# A Nanobody Against Endoribonuclease YbeY, Variant by Variant

Let's begin with the surface our nanobody covers: a stretch of beta sheet with an accessible edge, flanked by helices, where aromatic and aliphatic side chains lie among charged ones. It belongs to our target, endoribonuclease YbeY from the Patescibacteria group.

Here is the target: MNSLWEKLKNRVLGRKYDLSLFFLPEKEMRRLNSTYRKKDYPANVLSFPLSKTAGEILINSFYKRKVKASTYLFIHSLLHLKGLGHGKRMSETETRMLRAIYPERYEAIMKEFFVSE

And here is the starting nanobody: EVQLVESGGGVVQPGGSLRLSCAASGFVRRIKSVYWYRQAAGIERELIASIDVKGRIYYVDSVKGRFTISRDNSENTMYLQMNSLRAEDTGLYYCTAHIRTGRSRLRIHEEYWGQGTLVTVSS

Predicted structure:
Amino acid sequence: MNSLWEKLKNRVLGRKYDLSLFFLPEKEMRRLNSTYRKKDYPANVLSFPLSKTAGEILINSFYKRKVKASTYLFIHSLLHLKGLGHGKRMSETETRMLRAIYPERYEAIMKEFFVSE
Amino acid sequence: EVQLVESGGGVVQPGGSLRLSCAASGFVRRIKSVYWYRQAAGIERELIASIDVKGRIYYVDSVKGRFTISRDNSENTMYLQMNSLRAEDTGLYYCTAHIRTGRSRLRIHEEYWGQGTLVTVSS
Repeated sequence: MNSLWEKLKNRVLGRKYDLSLFFLPEKEMRRLNSTYRKKDYPANVLSFPLSKTAGEILINSFYKRKVKASTYLFIHSLLHLKGLGHGKRMSETETRMLRAIYPERYEAIMKEFFVSE
Repeated sequence: EVQLVESGGGVVQPGGSLRLSCAASGFVRRIKSVYWYRQAAGIERELIASIDVKGRIYYVDSVKGRFTISRDNSENTMYLQMNSLRAEDTGLYYCTAHIRTGRSRLRIHEEYWGQGTLVTVSS
């Protein structure tokens, strides 16, 4: 049970948004990233909007037991489904949300993905 | 609580056929994806067929045209039809699937693994 993630989802997308969440192994994430994003590296997370009120978030299962890292990936995906693209607004919003949860660790968490992206 | 149970393995001659089943037992709300892996002795487990979360079907080259993956959501069962079997198809076959079982508003789909079913192709 991930009550924090429910609160984050409701805050970003609204309570009525139909969100499906998946943890997939790295090889499947790479295959999906290649197939649907035309990228040849494994994705840490993928987001698929289905409609204005429904979408899917896929997270590399490598991060399943890495709660702080997967929470960042989840926030990142929620903002994509909300309609934000990569850029300053996304980064600032992610930072604000992650800092509210992990005030001492948020910079370290984000650095892990900033370098690898 | 939820368990995946494979069946349908056995001994078969080259050129023969087998149909593997993978049944989900317990409380299942949705099965979204299915993956079949093969593990021969001394070798790493290999993904051989899948239906991904978007419904696209994948086969590794060595089984294309011979194996067919399918599922029956009304029976909570996934299948692998294996035709034109070869000696190199010998191995332990595992199914895995992403299954929603909880009532969470997040509709979380978790990965489940079966114990495997043995396929032996020998003359």

The nanobody reaches this surface mainly through its three binding loops, CDR1, CDR2 and CDR3. We number residues sequentially along each chain, without an antibody numbering scheme. Every structure and binding effect here is computed, and none is measured. Each variant is built on the best design so far, which we call the baseline, and compared with it.

## 1. Lys54Gly

For binding to the target, Lys54Gly is predicted to be harmful. This CDR2 lysine lies against the target's Tyr36 and Phe48 and forms a salt bridge with its Glu56. Glycine has no side chain for either job, and the variant cannot be placed reliably on the target. We keep the starting design.

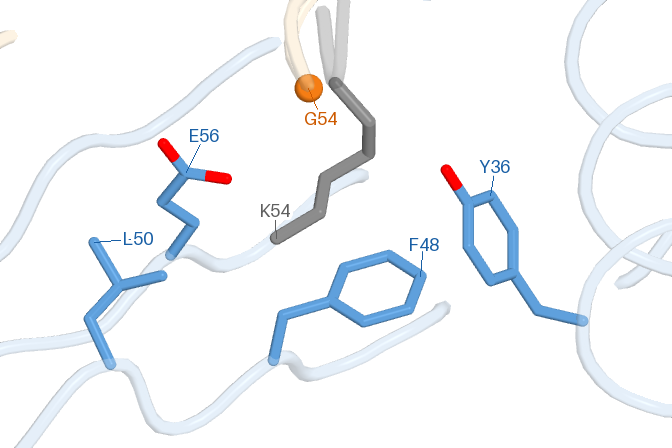
Lys54Gly beside target Tyr36, Phe48 and Glu56, with the old side chain gray, the new residue orange and target residues blue, as in all the close-ups. Throughout, dashed lines are the polar contacts of just the one model drawn; the text follows the consensus of the predictions, so the two can differ.

## 2. Leu106Asp + Arg107Met

For this binder, Leu106Asp + Arg107Met is expected to hinder binding. In CDR3, Leu106 rests on the target's helical Trp5, Glu6 and Lys9, while Arg107 makes a salt bridge to target Asp18 and pairs backbones with Leu21. The variant's binding position is uncertain. Putting a negative charge near Glu6 could be costly, but we cannot separate the substitutions, and neither is kept.

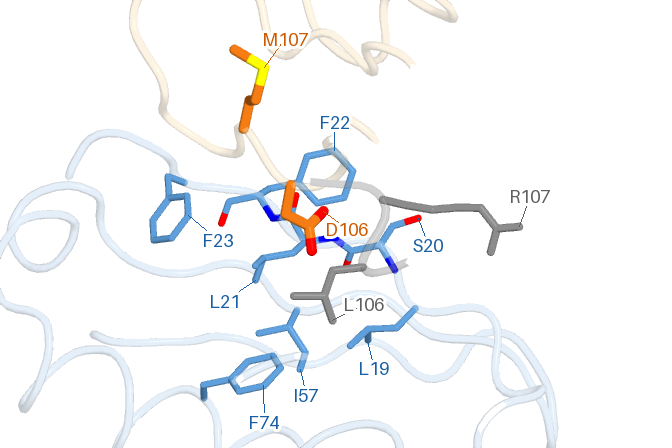
Leu106Asp + Arg107Met laid onto the earlier design's pose, with target Leu19 through Phe23 and Phe74.

## 3. Lys54Gln + Tyr58Asp

Set Lys54Gln + Tyr58Asp against the baseline, and the predicted advantage goes to the variant. Glutamine preserves the packing on target Tyr36 and Phe48, and replaces the Glu56 salt bridge with a hydrogen bond. Also in CDR2, Tyr58 only grazes target Arg31, and aspartate makes no lasting contact. A positive charge at 54 seems dispensable, though either substitution could supply the gain. Both go forward.

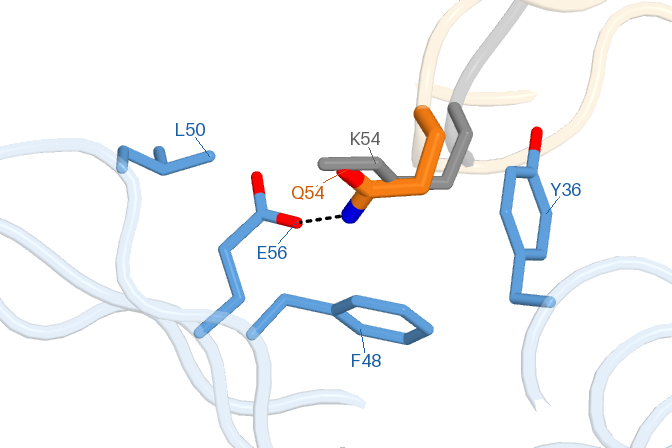
Lys54Gln among target Tyr36, Phe48, Leu50 and Glu56.

## 4. Tyr35Phe

Tyr35Phe is very harmful to computed binding. In CDR1, Tyr35 leans on the target's helical Glu28 and hydrogen-bonds to it. Phenylalanine lacks only the hydroxyl, yet no convincing bound arrangement emerges. We can infer that this hydrogen bond is an important anchor, and tyrosine stays.

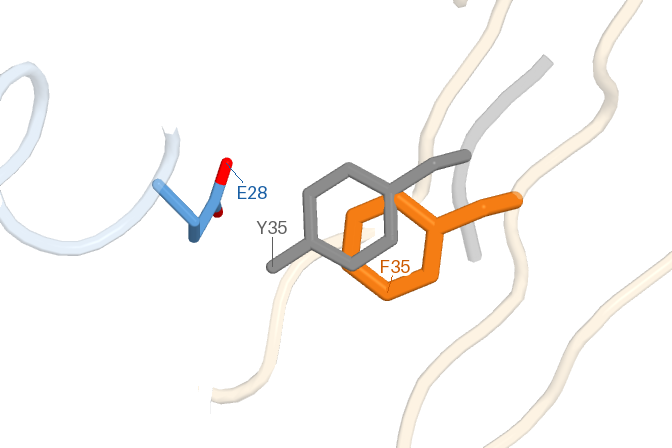
Tyr35Phe next to target Glu28.

## 5. His109Val

His109Val is predicted to help binding greatly. Both residues pair their CDR3 backbone with target Leu21 and touch Phe22, but valine also meets Ser20. Its branched side chain favors an extended backbone, which plausibly suits pairing with a target strand.

Notice that contacts shift elsewhere too. Target Asp18 trades its salt bridge with binder Arg107 for bridges with Arg29 and Arg100, and binder Val53 gains target Leu32 while losing Leu58. This variant becomes the baseline.

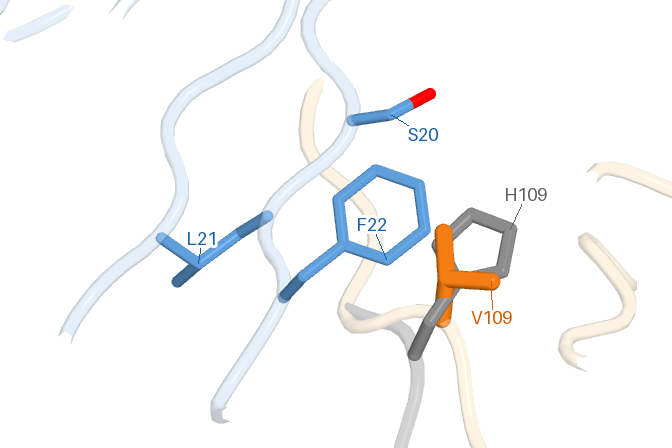
His109Val alongside target Ser20, Leu21 and Phe22.

## 6. Ser104Gly + Leu106Ile

Compare Ser104Gly + Leu106Ile with the baseline, and predicted binding favors the baseline. Position 104 only brushes target Asp18 either way. Leu106 now sits against target Trp5, Glu6, Leu19 and Phe74; isoleucine loses Phe74 and adds Lys9 and Leu21. Binder Arg29 also loses its Asp18 salt bridge, and Arg105 its packing on target Tyr17 and Asp18. Altered shape or a looser CDR3 might be responsible. We keep neither substitution.

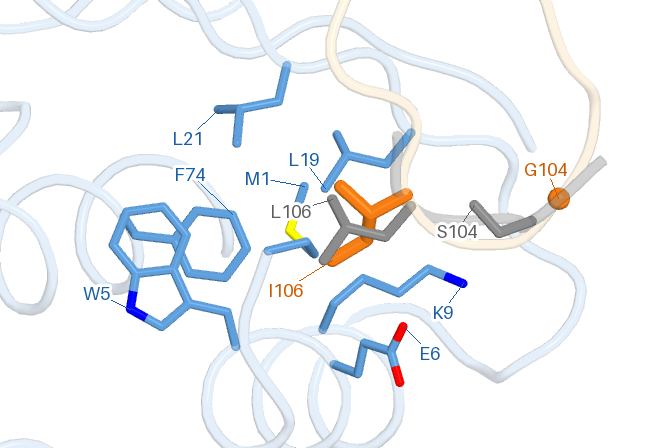
Ser104Gly + Leu106Ile with target Trp5, Glu6, Lys9, Leu19, Leu21 and Phe74.

## 7. Arg56Leu

For modelled binding, Arg56Leu is inconsequential. The CDR2 arginine rests on target Thr35, whereas leucine just skims Thr35 and Tyr36. Apparently neither that packing nor the positive charge contributes much, and the baseline stands.

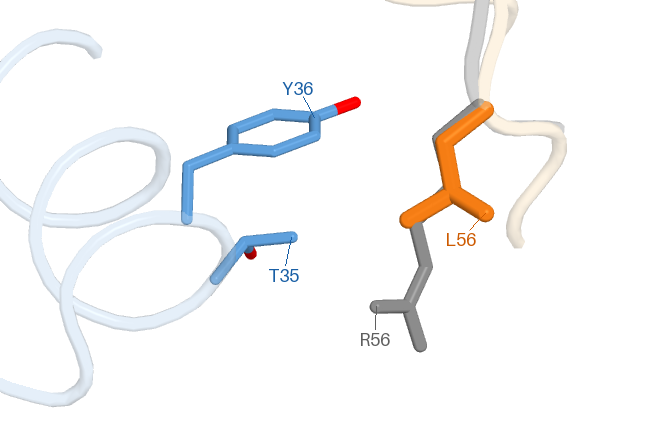
Arg56Leu near target Thr35 and Tyr36.

## 8. Asp52Tyr + Val53Lys

For this binder, Asp52Tyr + Val53Lys severely hinders predicted binding. In CDR2, Asp52 fits against target Leu32 and Tyr36 and hydrogen-bonds to the latter, while Val53 touches target Phe22 and Leu32. We get no dependable placement for the variant. A bulky ring may crowd the helix, or lysine may bring charge into a hydrophobic patch, or both. The pair is dropped.

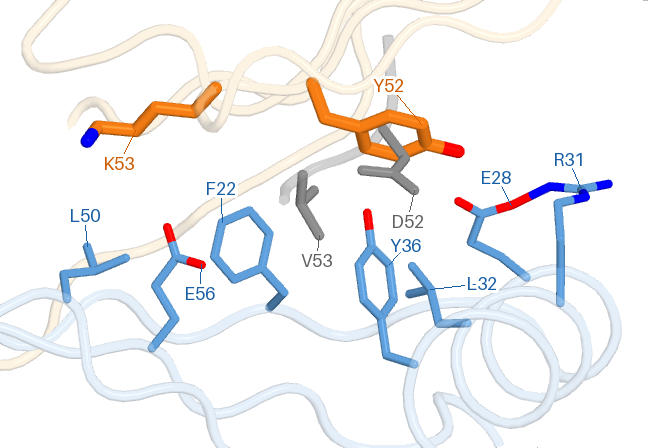
Asp52Tyr + Val53Lys superimposed on the earlier design's pose, with target Phe22, Leu32 and Tyr36.

## 9. Arg100Ile + Val109Phe

Arg100Ile + Val109Phe versus the baseline gives a large computed advantage to the baseline. In CDR3, Arg100 forms a salt bridge with target Asp18 and a hydrogen bond with Ser20, and an isoleucine side chain can make neither. Phenylalanine may also be too big where Val109 meets target Ser20 and Phe22. With no trustworthy model of this complex, both explanations remain open. The baseline is unchanged.

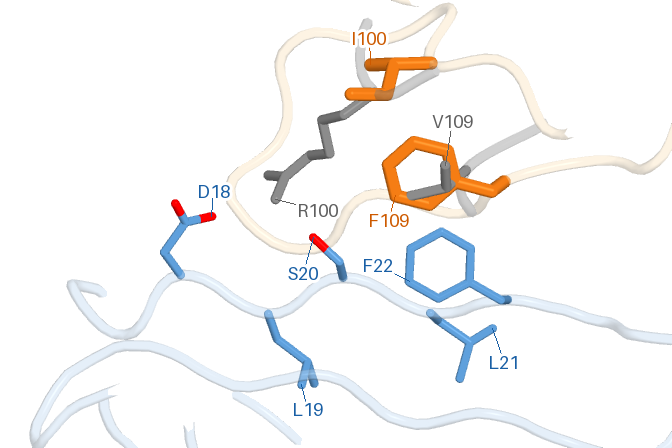
Arg100Ile + Val109Phe along target Asp18 through Phe22.

## 10. Arg56Asn

Arg56Asn is expected to be of little consequence for binding. Asparagine keeps the contact with target Thr35 and adds a backbone hydrogen bond to Tyr36, without evident benefit. Charged, hydrophobic and neutral polar residues have now fared alike here, and we stay with arginine.

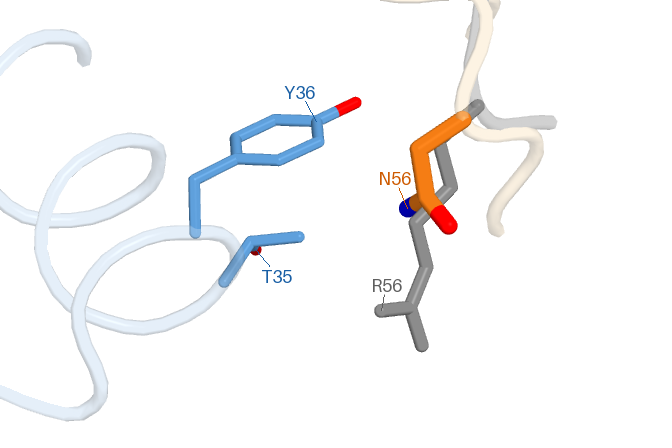
Arg56Asn beside target Thr35 and Tyr36.

## 11. Gln54Gly

For this binder, Gln54Gly is predicted to be binding-neutral. Glutamine's packing on target Tyr36 and Phe48 disappears, along with its hydrogen bond to Glu56. However, binder Gly54 and Arg56 gain backbone hydrogen bonds to Tyr36. Arg56 also approaches the like-charged target Lys38, and Val53 shifts from target Leu32 to Leu58.

Remember that glycine fares worse than lysine in the starting design. Perhaps the present background lets backbone contacts compensate. Glutamine remains in the baseline.

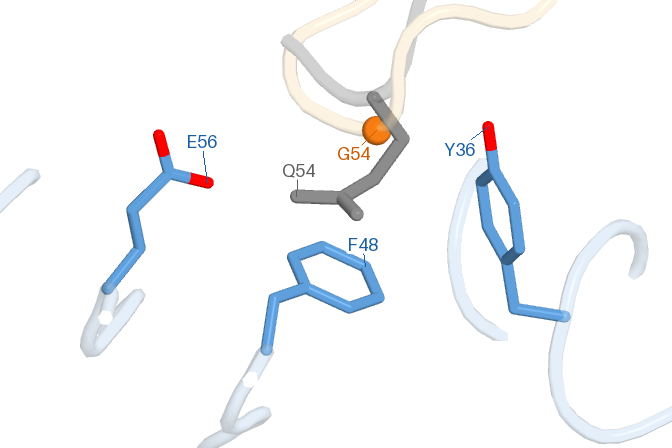
Gln54Gly with target Tyr36, Phe48 and Glu56.

## 12. Gln54Leu

Between Gln54Leu and the baseline, the variant has the advantage in modelled binding. Leucine gives up the hydrogen bond to target Glu56 but still lies against Tyr36 and Phe48, while binder Val53 moves from target Leu32 to Leu58. Those aromatic rings probably prefer a nonpolar partner. Glutamine's contacts may only just repay the cost of shedding water, which would explain its tie with glycine. We carry leucine forward.

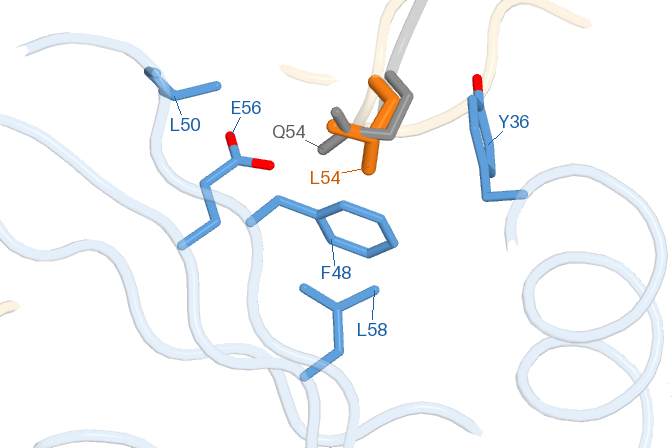
Gln54Leu among target Tyr36, Phe48, Glu56 and Leu58.

## 13. Leu54Met

For binding to the target, Leu54Met is computed to be inconsequential. Methionine retains the contacts with target Tyr36 and Phe48 and also reaches Leu50. Either hydrophobic side chain seems to serve this patch, and the extra reach brings no clear return. Leucine stays.

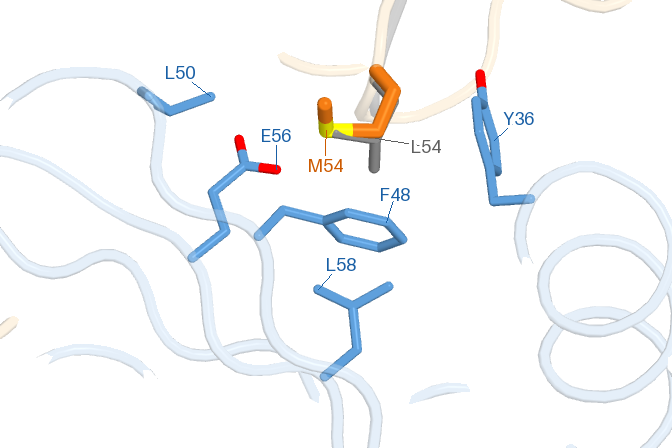
Leu54Met against target Tyr36, Phe48 and Leu50.

## 14. Val109Ala

Val109Ala hinders predicted binding. Alanine maintains the backbone pairing with target Leu21 and the contact with Phe22, but no longer reaches Ser20. Histidine also lacks that contact and also trails valine, so valine's fit, its preference for strands, or both probably matter. We retain it.

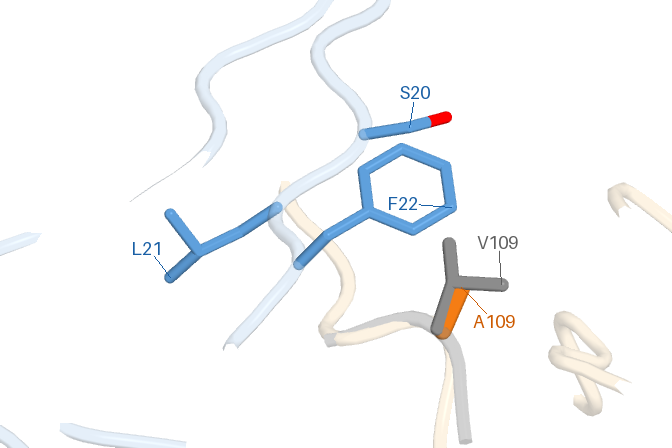
Val109Ala beside target Ser20, Leu21 and Phe22.

## 15. Lys32Tyr + His98Tyr

Weigh Lys32Tyr + His98Tyr against the baseline, and the baseline is far ahead in predicted binding. In CDR1, Lys32 lies on target Phe22 and forms a salt bridge with Glu56. Tyrosine touches both and hydrogen-bonds to target Ser20, but cannot pair charges. In CDR3, position 98 contacts target Phe22 and Leu24 either way, while elsewhere binder Val53 loses target Leu58.

The missing salt bridge or crowding by the larger rings may be responsible, though the contacts alone hardly explain so large a drop. Neither substitution is kept.

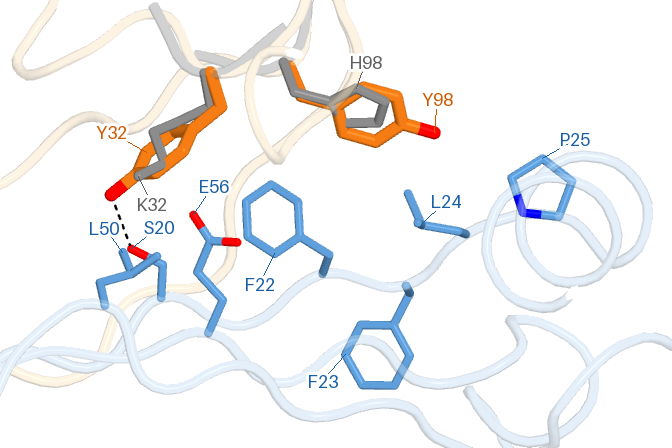
Lys32Tyr + His98Tyr around target Ser20, Phe22, Leu24 and Glu56.

## 16. Arg29Gly

For expected binding, Arg29Gly makes little difference. This CDR1 arginine has a salt bridge with target Asp18, and glycine holds no stable contact. Binder Arg100 also pairs with Asp18, which may make Arg29 redundant. The baseline keeps its arginine.

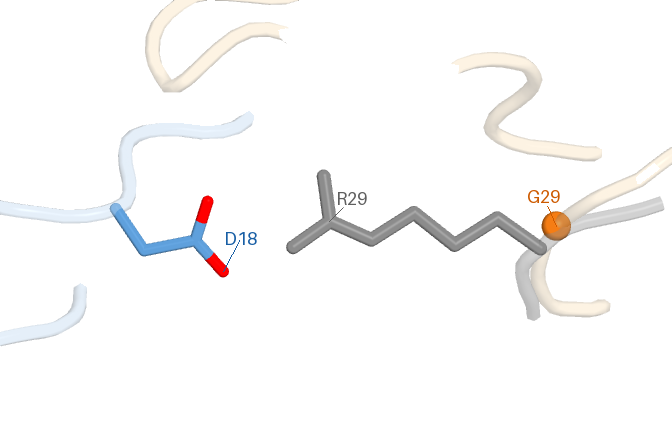
Arg29Gly near target Asp18.

## 17. Arg107Ser

For this binder, Arg107Ser is modelled as binding-neutral. Both residues make backbone-to-backbone hydrogen bonds with target Leu19 and Leu21, although binder Val53 loses touch with target Leu58 in the variant. Position 107 now appears to work through its main chain, which serine supplies equally well. We leave the baseline as it is.

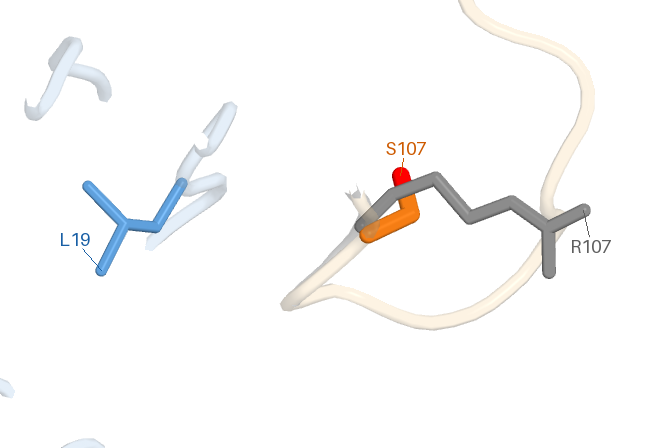
Arg107Ser next to target Leu19.

## 18. Arg107Tyr

Arg107Tyr versus the baseline is a tie in predicted binding. The backbone pairing with target Leu19 and Leu21 again survives, supporting the idea that this side chain is free to vary. Binder framework residue Leu47 gains contact with target Arg31, while binder Arg105 and Val109 lose their packing on Asp18 and Ser20, respectively. So the Ser20 contact alone may not explain valine's advantage. Arginine stays.

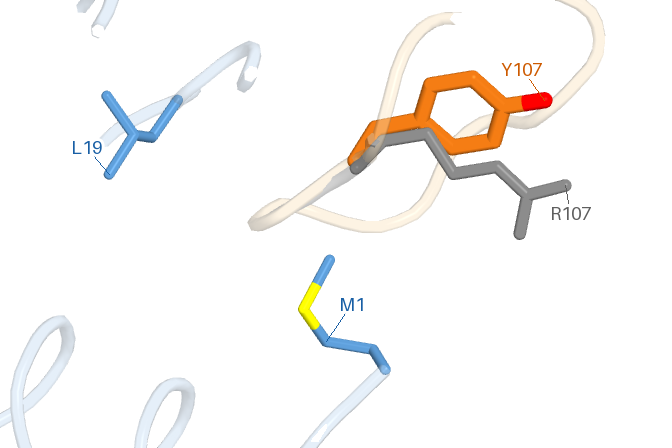
Arg107Tyr with target Met1 and Leu19.

## What this target wants from a binder

The best design overall is variant 12, which carries Lys54Leu + Tyr58Asp + His109Val relative to the start. It is predicted to bind far better than the starting nanobody, and its interface is modelled with confidence.

Here is its sequence: EVQLVESGGGVVQPGGSLRLSCAASGFVRRIKSVYWYRQAAGIERELIASIDVLGRIDYVDSVKGRFTISRDNSENTMYLQMNSLRAEDTGLYYCTAHIRTGRSRLRIVEEYWGQGTLVTVSS

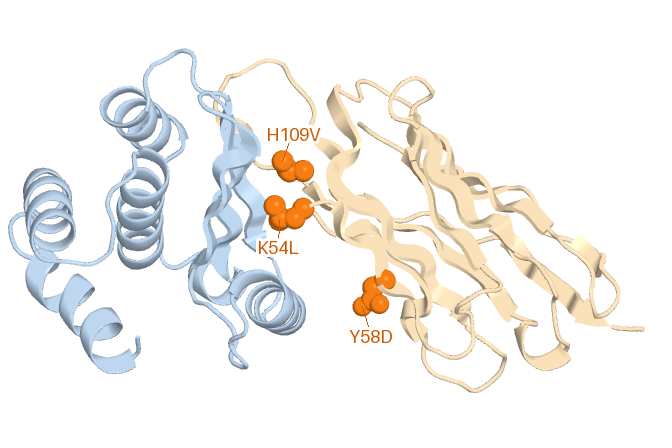
The whole final complex, with the target pale blue, the binder pale orange and the side chains that differ from the start as orange spheres.

The predictions favor a CDR3 that runs along the target's strand, pairing the backbones of binder residues 105, 107 and 109 with target Leu19 and Leu21. At 109 they prefer compact, branched valine to histidine or alanine. In CDR2 they favor leucine or methionine at 54, against target Tyr36 and Phe48. In CDR1 they strongly favor Tyr35, with its hydroxyl available to target Glu28.

They also support keeping binder Lys32 and Arg100 opposite target Glu56 and Asp18, the small Asp52 beside target Tyr36, Val53 and His98 on target Phe22, and hydrophobic Leu106 by target Trp5 and Phe74. That evidence comes from paired substitutions, so we are less sure of each position. Binder positions 29, 56 and 107 tolerate the replacements tried.

Finally, the predictions argue against removing the Tyr35 hydroxyl or shrinking Val109 and, more tentatively, against putting charge on the hydrophobic contacts or crowding the target's Phe22 with larger rings.